The target is a Gfo/Idh/MocA family oxidoreductase from an unclassified member of the Caldilineaceae, and the sequence shown may be just one domain of it.

Target sequence: MTLRAGIVGCGGISRAHATAYANLEGVTLSALCDINPKALNTRADEHDVSARYTDYEKMFRQEELDVISVCTHAPLHGPVAIAAARHGVNVLSEKPLSVDLQTADKMLAA

Starting nanobody (VHH): DVQLVESGGGLVQPGGSLRLSCAASESIAHILLMAWYRQGPGEQRELVAVIFDNGLTLYADSVKGRFTISRDNAKNMVYLLMSNLRPEDTAVYYCNRGRRGPWGQGTQVTVSS

Predicted starting complex, target first:
């Protein structure tokens, strides 16, 4: 099978998720979303992702995704997860991993 | 690097069960995902199951409802519980941490009447 993965939130934490999806046989990093076009384009360029969105509702409507990683700050985890569920998309919600730093982009994939 | 060793394969009759084990050489608690793959005779290697660090699991359609992936971070183990096995599940099974390689030797599962 081939899993189609997306990421909502293209900040530092998303790098670990993007790298994991890009390196796993049978998984495609299909789409990225962030309200900040600079963060979005930076992460998307690193992995040659053409499906780029600033609106996660639009991403869920237009893409056929099996799973998404929610790499946003915590207040957005709920709203994004609810939207994904409405579209039948499985959710991997990133927990805050460091009380001092949100540096999961440097340690979670390692 | 984390070293992964697969075990638990064997010969089993159709309808039978096996539990495969994947032993890691160091902590897997911080690894985003662990996966099982399989490669049948003359076939390409295929993804069978994925378990994420938060416990989310995903399965290939061909094994949904029959296979269960799990992880035990205290023991540095990943498991694949296979139930209601069929001849088409015959393959070498591989554990992977979400990288394209290198692959271990795997563990052979043979389902034969």
């Amino acid at each position: 099978m081939t899993l189609r993965a997306g990421i909502v939130g293209c900040g530092g934490i998303s790098r670990a998720h993007a790298t994991a999806y890009a390196n796993l046989e049978g998984v495609t990093l299909s789409a990225l979303c962030d309200i900040n076009p600079k963060a979005l384009n930076t992460r998307a360029d690193e992995h040659d992702v053409s499906a780029r969105y600033t609106d996660y509702e639009k991403m869920f409507r237009q893409e056929e995704l099996d799973v998404i990683s929610v790499c946003t700050h915590a207040p957005l985890h709920g709203p994004v997860a609810i939207a994904a569920a409405r579209h039948g998309v499985n959710v991997l919600s990133e927990k805050p991993l460091s009380v001092d730093l949100q540096t999961a982009d440097k340690m979670l994939a390692a | 690097d984390v070293q992964l060793v697969e075990s638990g394969g064997g010969l089993v009759q159709p309808g039978g069960s096996l539990r495969l084990s994947c032993a890691a050489s160091e902590s897997i608690a911080h690894i985003l995902l662990m996966a099982w793959y399989r490669q049948g005779p003359g076939e390409q290697r295929e993804l069978v199951a994925v378990i994420f660090d938060n416990g989310l699991t995903l399965y290939a359609d061909s094994v949904k409802g029959r296979f269960t992936i799990s992880r035990d971070n205290a023991k540095n183990m990943v498991y694949l519980l296979m139930s209601n096995l069929r001849p088409e599940d015959t393959a070498v099974y591989y554990c992977n941490r979400g990288r394209r390689g290198p692959w271990g030797q795997g563990t052979q599962v043979t389902v034969s009447s």

The site spans helical residues (His17 and Ala20 to Asn23), loop residues (Met1 and Leu24 to Gly26) and strand residues (Leu3, Val27, Val67 and Asn90 to Ser93). Numbering runs sequentially along each chain and follows no antibody scheme. All structures and binding effects here are inferred by computation, not observed. Mutations are always in the binder, and the starting nanobody serves as the first lead.

## Candidate 1

The starting nanobody has no reliable placement on the target, so its residues have no known contacts. What does F52I+Y59E do, replacing CDR2 aromatics with a branched aliphatic residue and an acid?

Result: The calculation disfavors it. The binder still lacks a dependable pose, so contacts offer no explanation.

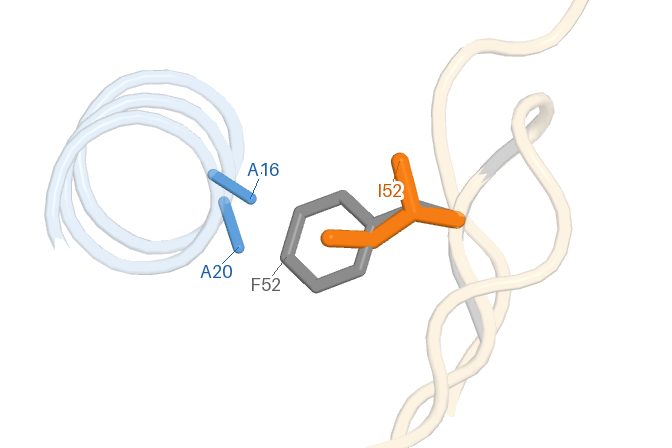
F52I near target Ala16 and Ala20, with the old binder overlaid on the new pose, the old side chain gray, the new one orange and target residues blue. Each close-up shows one of several predicted models, with close polar atoms joined by dashes; the text follows the consensus of the predictions, so the two can differ.

## Candidate 2

L32S+R99Y makes a CDR1 residue small and polar and trades a CDR3 charge for a ring. Neither original has an established partner. How does it fare?

Result: It is predicted to bind more weakly than the start, and its placement remains uncertain.

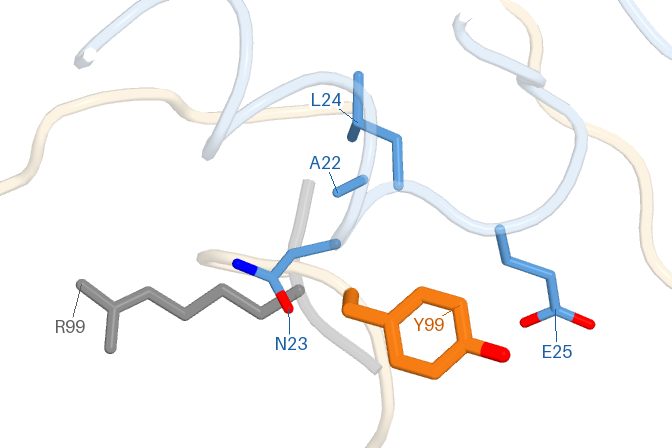
R99Y beside target Ala22, Asn23, Leu24 and Glu25.

## Candidate 3

L32Y+L58V enlarges a leucine in CDR1 and shortens one in CDR2, both without defined contacts. What follows?

Result: This pair is disfavored too, with no trustworthy pose to show why.

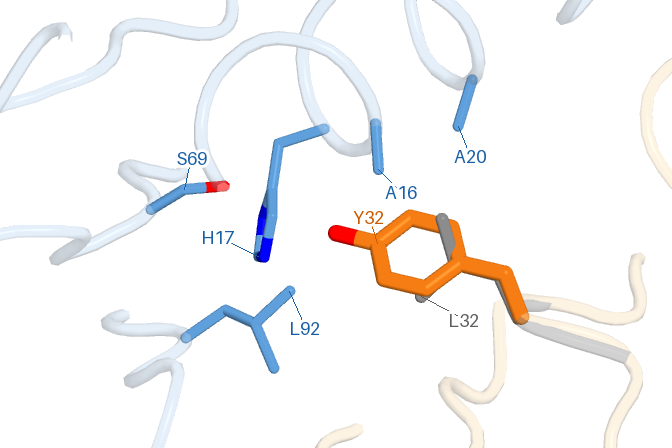
L32Y near target His17, Ala20 and Leu92, with the old binder overlaid on the new pose.

## Candidate 4

In CDR2, D53I+L56R removes an acid and adds a base, again at positions with no known partners. How does it compare with the start?

Result: Weaker binding is predicted. The binding mode is still unresolved, leaving the cause open.

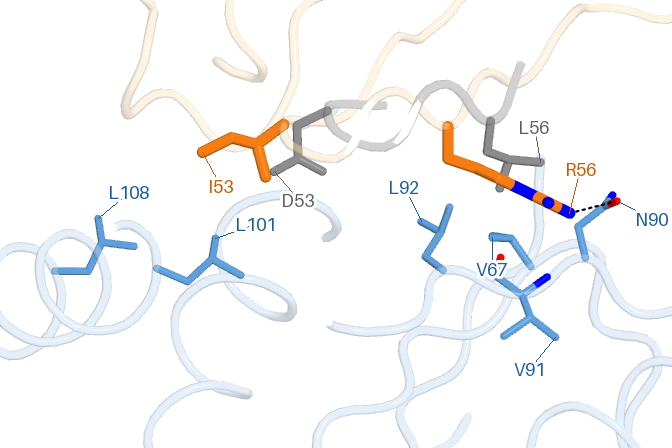
L56R+D53I near target Val67, Asn90, Val91 and Leu92.

## Candidate 5

L33M+R100N puts a flexible hydrophobic chain in CDR1 and a neutral amide in CDR3. Neither old residue has assigned contacts. What is the effect?

Result: The candidate is predicted to bind more tightly and becomes the current lead. A credible pose appears, with binder Met33 lying against target Ala20, Tyr21 and Leu24, and binder Asn100 forming a backbone-to-backbone hydrogen bond with target Asn23. Unbranched methionine may mold well to this nonpolar patch, though the credit cannot be divided between the mutations.

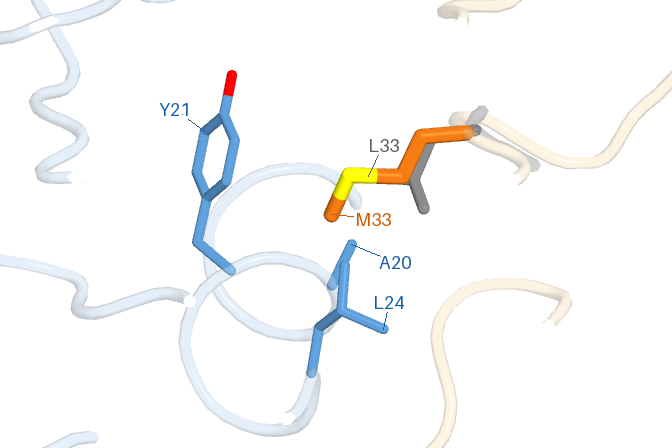
L33M beside target Ala20, Tyr21 and Leu24.

## Candidate 6

In the current lead, binder Asn96 grazes target Leu24, and binder Asn100 bonds to the backbone of target Asn23. What does N96I+N100D do to this part of CDR3?

Result: It is strongly disfavored, and the pose becomes unreliable. Asp100 might be repelled by nearby target Glu25, but Ile96 could equally be responsible.

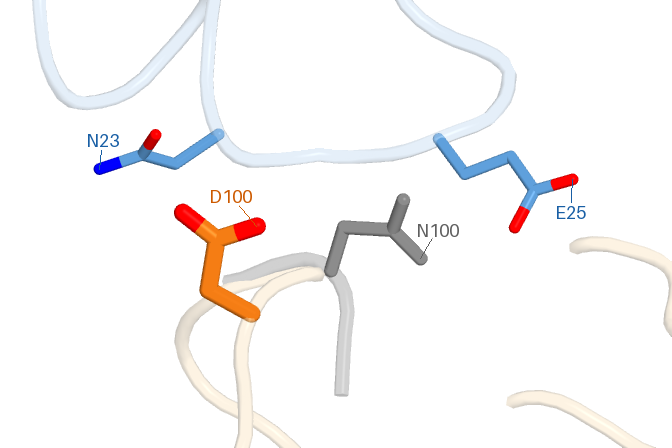
N100D near target Asn23 and Glu25.

## Candidate 7

Binder Phe52 rests on target Tyr21 and Leu92, while binder Arg99 brushes target Asn23 and Leu24. How does F52V+R99S, which shortens both, perform?

Result: Much weaker binding is predicted, without a dependable pose. Valine may be too short to cover the hydrophobic surface under the ring, although Ser99 may also contribute.

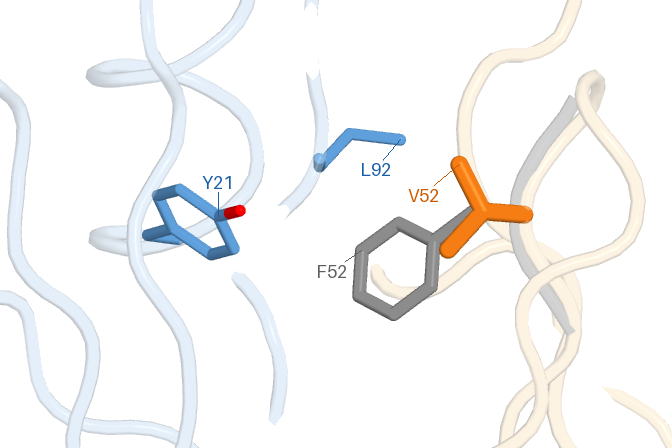
F52V near target Tyr21 and Leu92, with the variant overlaid on the earlier pose.

## Candidate 8

G98L+N100G adds a side chain at one CDR3 position and removes one at another. Binder Gly98 lightly touches target Ala20 and Leu24, and binder Asn100 bonds to target Asn23. What happens?

Result: The calculation strongly disfavors the pair and no longer places the binder reliably. Leucine may crowd the helix, or the relocated glycine may alter the loop's shape.

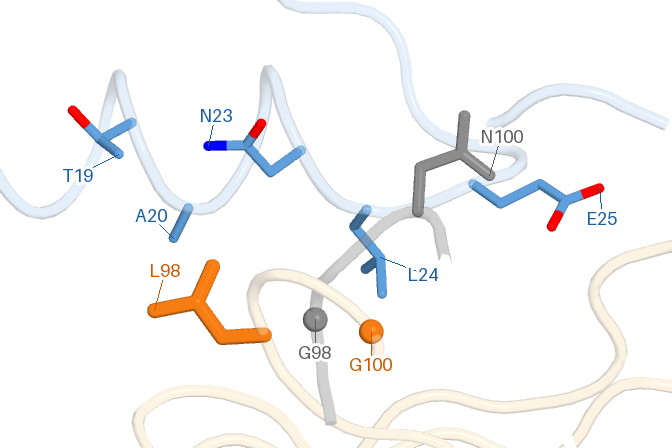
G98L+N100G near target Ala20, Asn23, Leu24 and Glu25.

## Candidate 9

Binder Met33 covers target Ala20, Tyr21 and Leu24, and binder Asn100 holds its backbone bond to target Asn23. How does M33L+N100S compare?

Result: It is predicted to bind more weakly, though a pose survives. Leu33 reaches only target Leu24, and Ser100 merely skims target Asn23. Thinner packing and the missing hydrogen bond could each explain the decline.

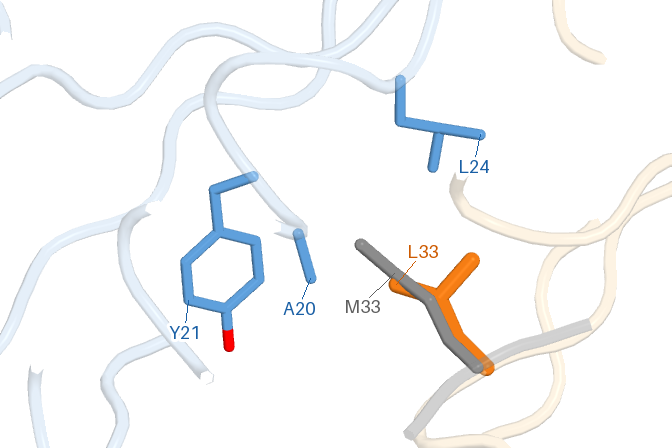
M33L beside target Ala20, Tyr21 and Leu24.

## Candidate 10

Binder Leu32 sits against target His17 and Leu92, and binder Arg99 grazes target Asn23 and Leu24. L32N+R99I makes the first polar and the second nonpolar. What is the outcome?

Result: Predicted binding weakens sharply, and the placement becomes uncertain. An amide probably suits target Leu92 less well than leucine does, but its effect is not isolated.

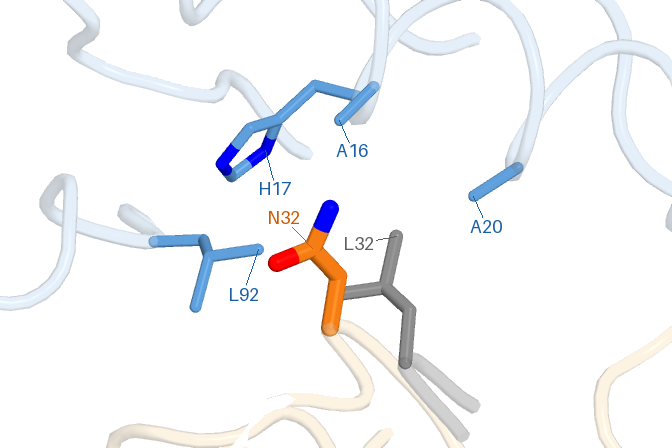
L32N near target His17, Ala20 and Leu92.

## Candidate 11

L32S+D53Y shrinks binder Leu32, which contacts target His17 and Leu92, and enlarges binder Asp53, which only just reaches that same leucine. How does the exchange fare?

Result: It is heavily disfavored, with no convincing pose. Serine may give up useful hydrophobic contact, and the new ring may not fit.

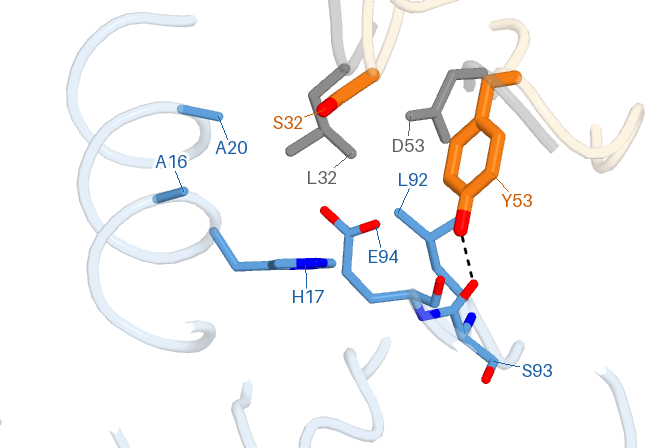
D53Y+L32S near target His17, Leu92, Ser93 and Glu94.

## Candidate 12

Binder Leu56 leans on target Asn90, and binder Arg99 lies lightly against target Asn23 and Leu24. What does L56Y+R99D do, adding a ring and reversing a charge?

Result: The candidate is predicted to bind far more weakly and loses its defined pose. An acid close to target Glu25 is a plausible cause, as is the bulk of Tyr56.

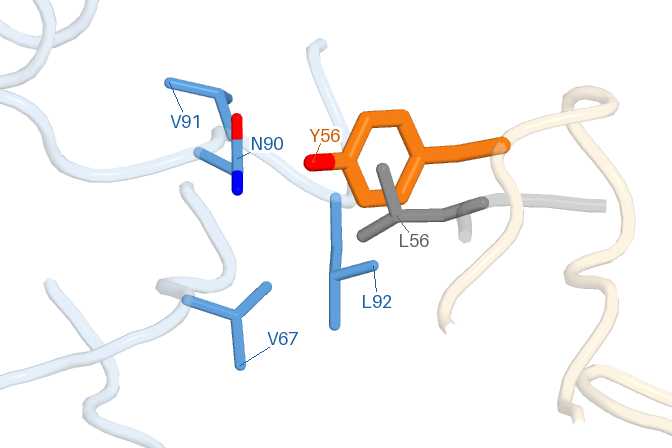
L56Y near target Val67, Asn90, Val91 and Leu92.

## Candidate 13

F52M+L56Q replaces binder Phe52, against target Tyr21 and Leu92, and binder Leu56, against target Asn90. How do these flexible side chains compare?

Result: Predicted binding is about unchanged, so the current lead stays. The pose shifts, placing Met52 against target His17 and Leu92. Gln56 contacts target Leu92, and both it and binder Asn54 hydrogen-bond to the backbone of target Ser93.

Elsewhere, binder Leu32 gains target Ala16, and binder Leu47 moves from target Met1 to Leu3. Binder Tyr37 and Asn54 lose their packing against target Leu24 and Leu92, respectively. The gains and losses appear to cancel.

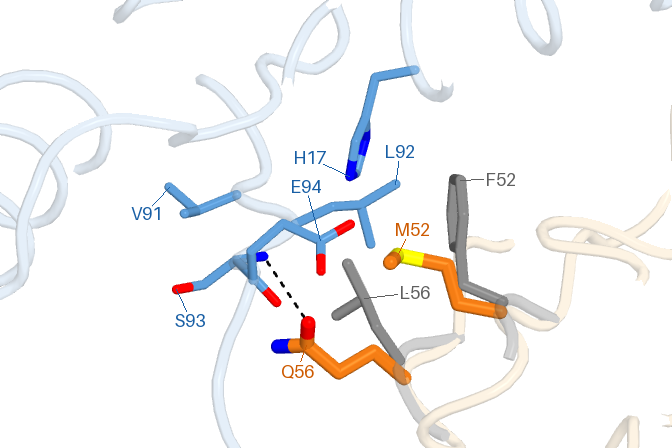
L56Q+F52M near target His17, Leu92 and Ser93, with the old binder overlaid on the new pose.

## Candidate 14

Binder Val50 in CDR2 just reaches target Leu3, and binder Arg99 brushes target Asn23 and Leu24. What comes of V50I+R99I?

Result: The calculation disfavors it. Ile50 makes only glancing contacts with target Leu3, Leu24 and Val27, Ile99 grazes target Leu24 alone, and binder Leu47 loses target Met1. The new nonpolar surface seems to find no snug fit. A pose persists with Ile99, hinting that Asn32 contributed to its loss in candidate 10.

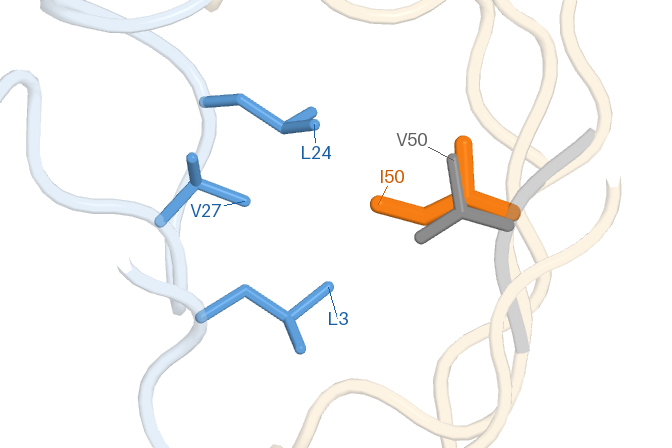
V50I beside target Leu3, Leu24 and Val27.

## Candidate 15

G98N+R99K adds an amide and exchanges one base for another in CDR3. Binder Gly98 skims target Ala20 and Leu24, and binder Arg99 skims target Asn23 and Leu24. What is the effect?

Result: The pair is predicted to bind much more tightly and becomes the current lead. Asn98 settles against target Asn23. Lys99 hydrogen-bonds to the backbone of target Ala22, forms a backbone-to-backbone bond with Asn23, and lies against Asn23 and Glu25.

Binder Leu32, Ala35 and Leu47 gain packing with target Ala20, Leu24 and Leu3, respectively. Binder Asn100 gives up its backbone bond, and binder Tyr37 leaves target Leu24. Lysine may suit the exposed carbonyls at the helix end and help seat the whole binder, but neither mutation is tested alone.

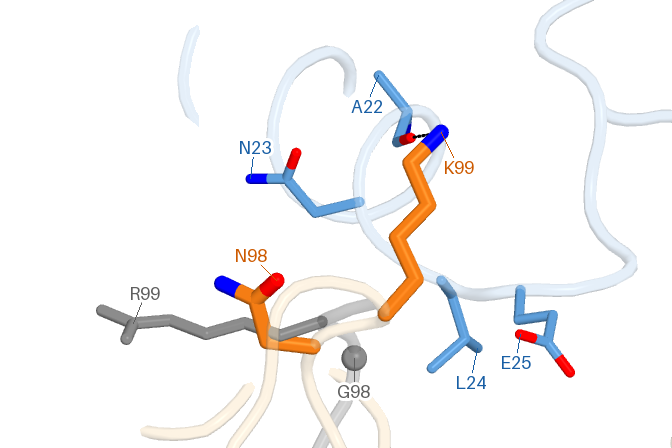
R99K+G98N beside target Ala22, Asn23, Leu24 and Glu25, with the old binder overlaid on the new pose.

## Candidate 16

Binder Ala35 in CDR1 now sits against target Leu24, and binder Asn98 against target Asn23. How does A35H+N98E, which enlarges both, fare?

Result: Far weaker binding is predicted, and no reliable pose remains. Histidine may crowd target Leu24, or glutamate may be unwelcome near the helix end and target Glu25.

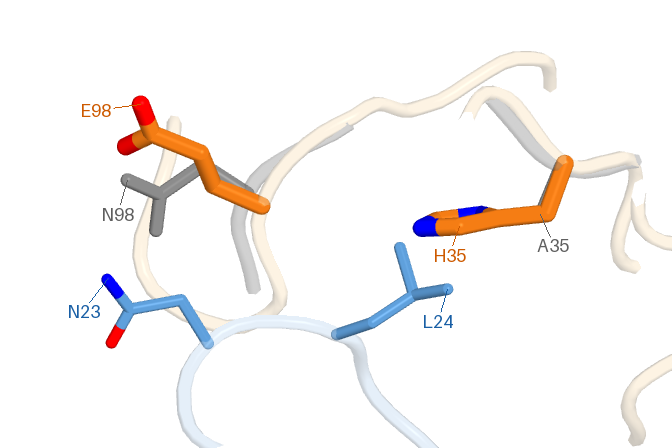
A35H+N98E near target Asn23 and Leu24, with the variant overlaid on the earlier pose.

## What the predictions favor

The best design overall is candidate 15, carrying L33M+G98N+R99K+R100N. It is predicted to bind much more tightly than the start, with moderate confidence in the modelled interface.

Final sequence: DVQLVESGGGLVQPGGSLRLSCAASESIAHILMMAWYRQGPGEQRELVAVIFDNGLTLYADSVKGRFTISRDNAKNMVYLLMSNLRPEDTAVYYCNRNKNGPWGQGTQVTVSS

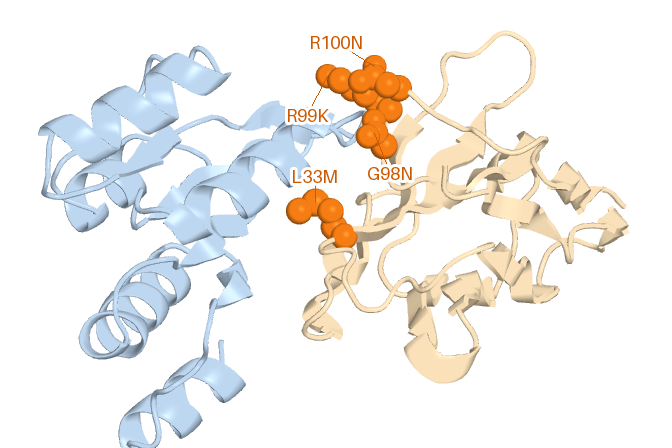
The final complex, with the target pale blue, the binder pale orange and side chains that differ from the start as orange spheres.

Because mutations come in pairs, preferences at single positions are inferences. Along the target helix and adjoining Leu24, the predictions favor hydrophobic coverage from binder Leu32 and Met33, with a small residue at Ala35. Binder Phe52 covers target Val67 and Leu92, while binder Leu47, Val50 and Leu58 gather around target Leu3. Binder Leu56 meets target Asn90, although Met52 with Gln56 is computed to do about as well as the original pair.

At the helix end, the favored arrangement is polar and positive, with binder Asn98 against target Asn23 and binder Lys99 bonding to the backbone of target Ala22 and Asn23. Binder Asn100 is retained but no longer makes its hydrogen bond. The framework, never mutated at these positions, holds target Glu25 through a salt bridge from Arg45, a hydrogen bond from Tyr37 to its backbone, and packing from Trp103.

The predictions argue against acids at binder positions 98 to 100, polar replacements for Leu32, short branched residues at 52 and added bulk at 35.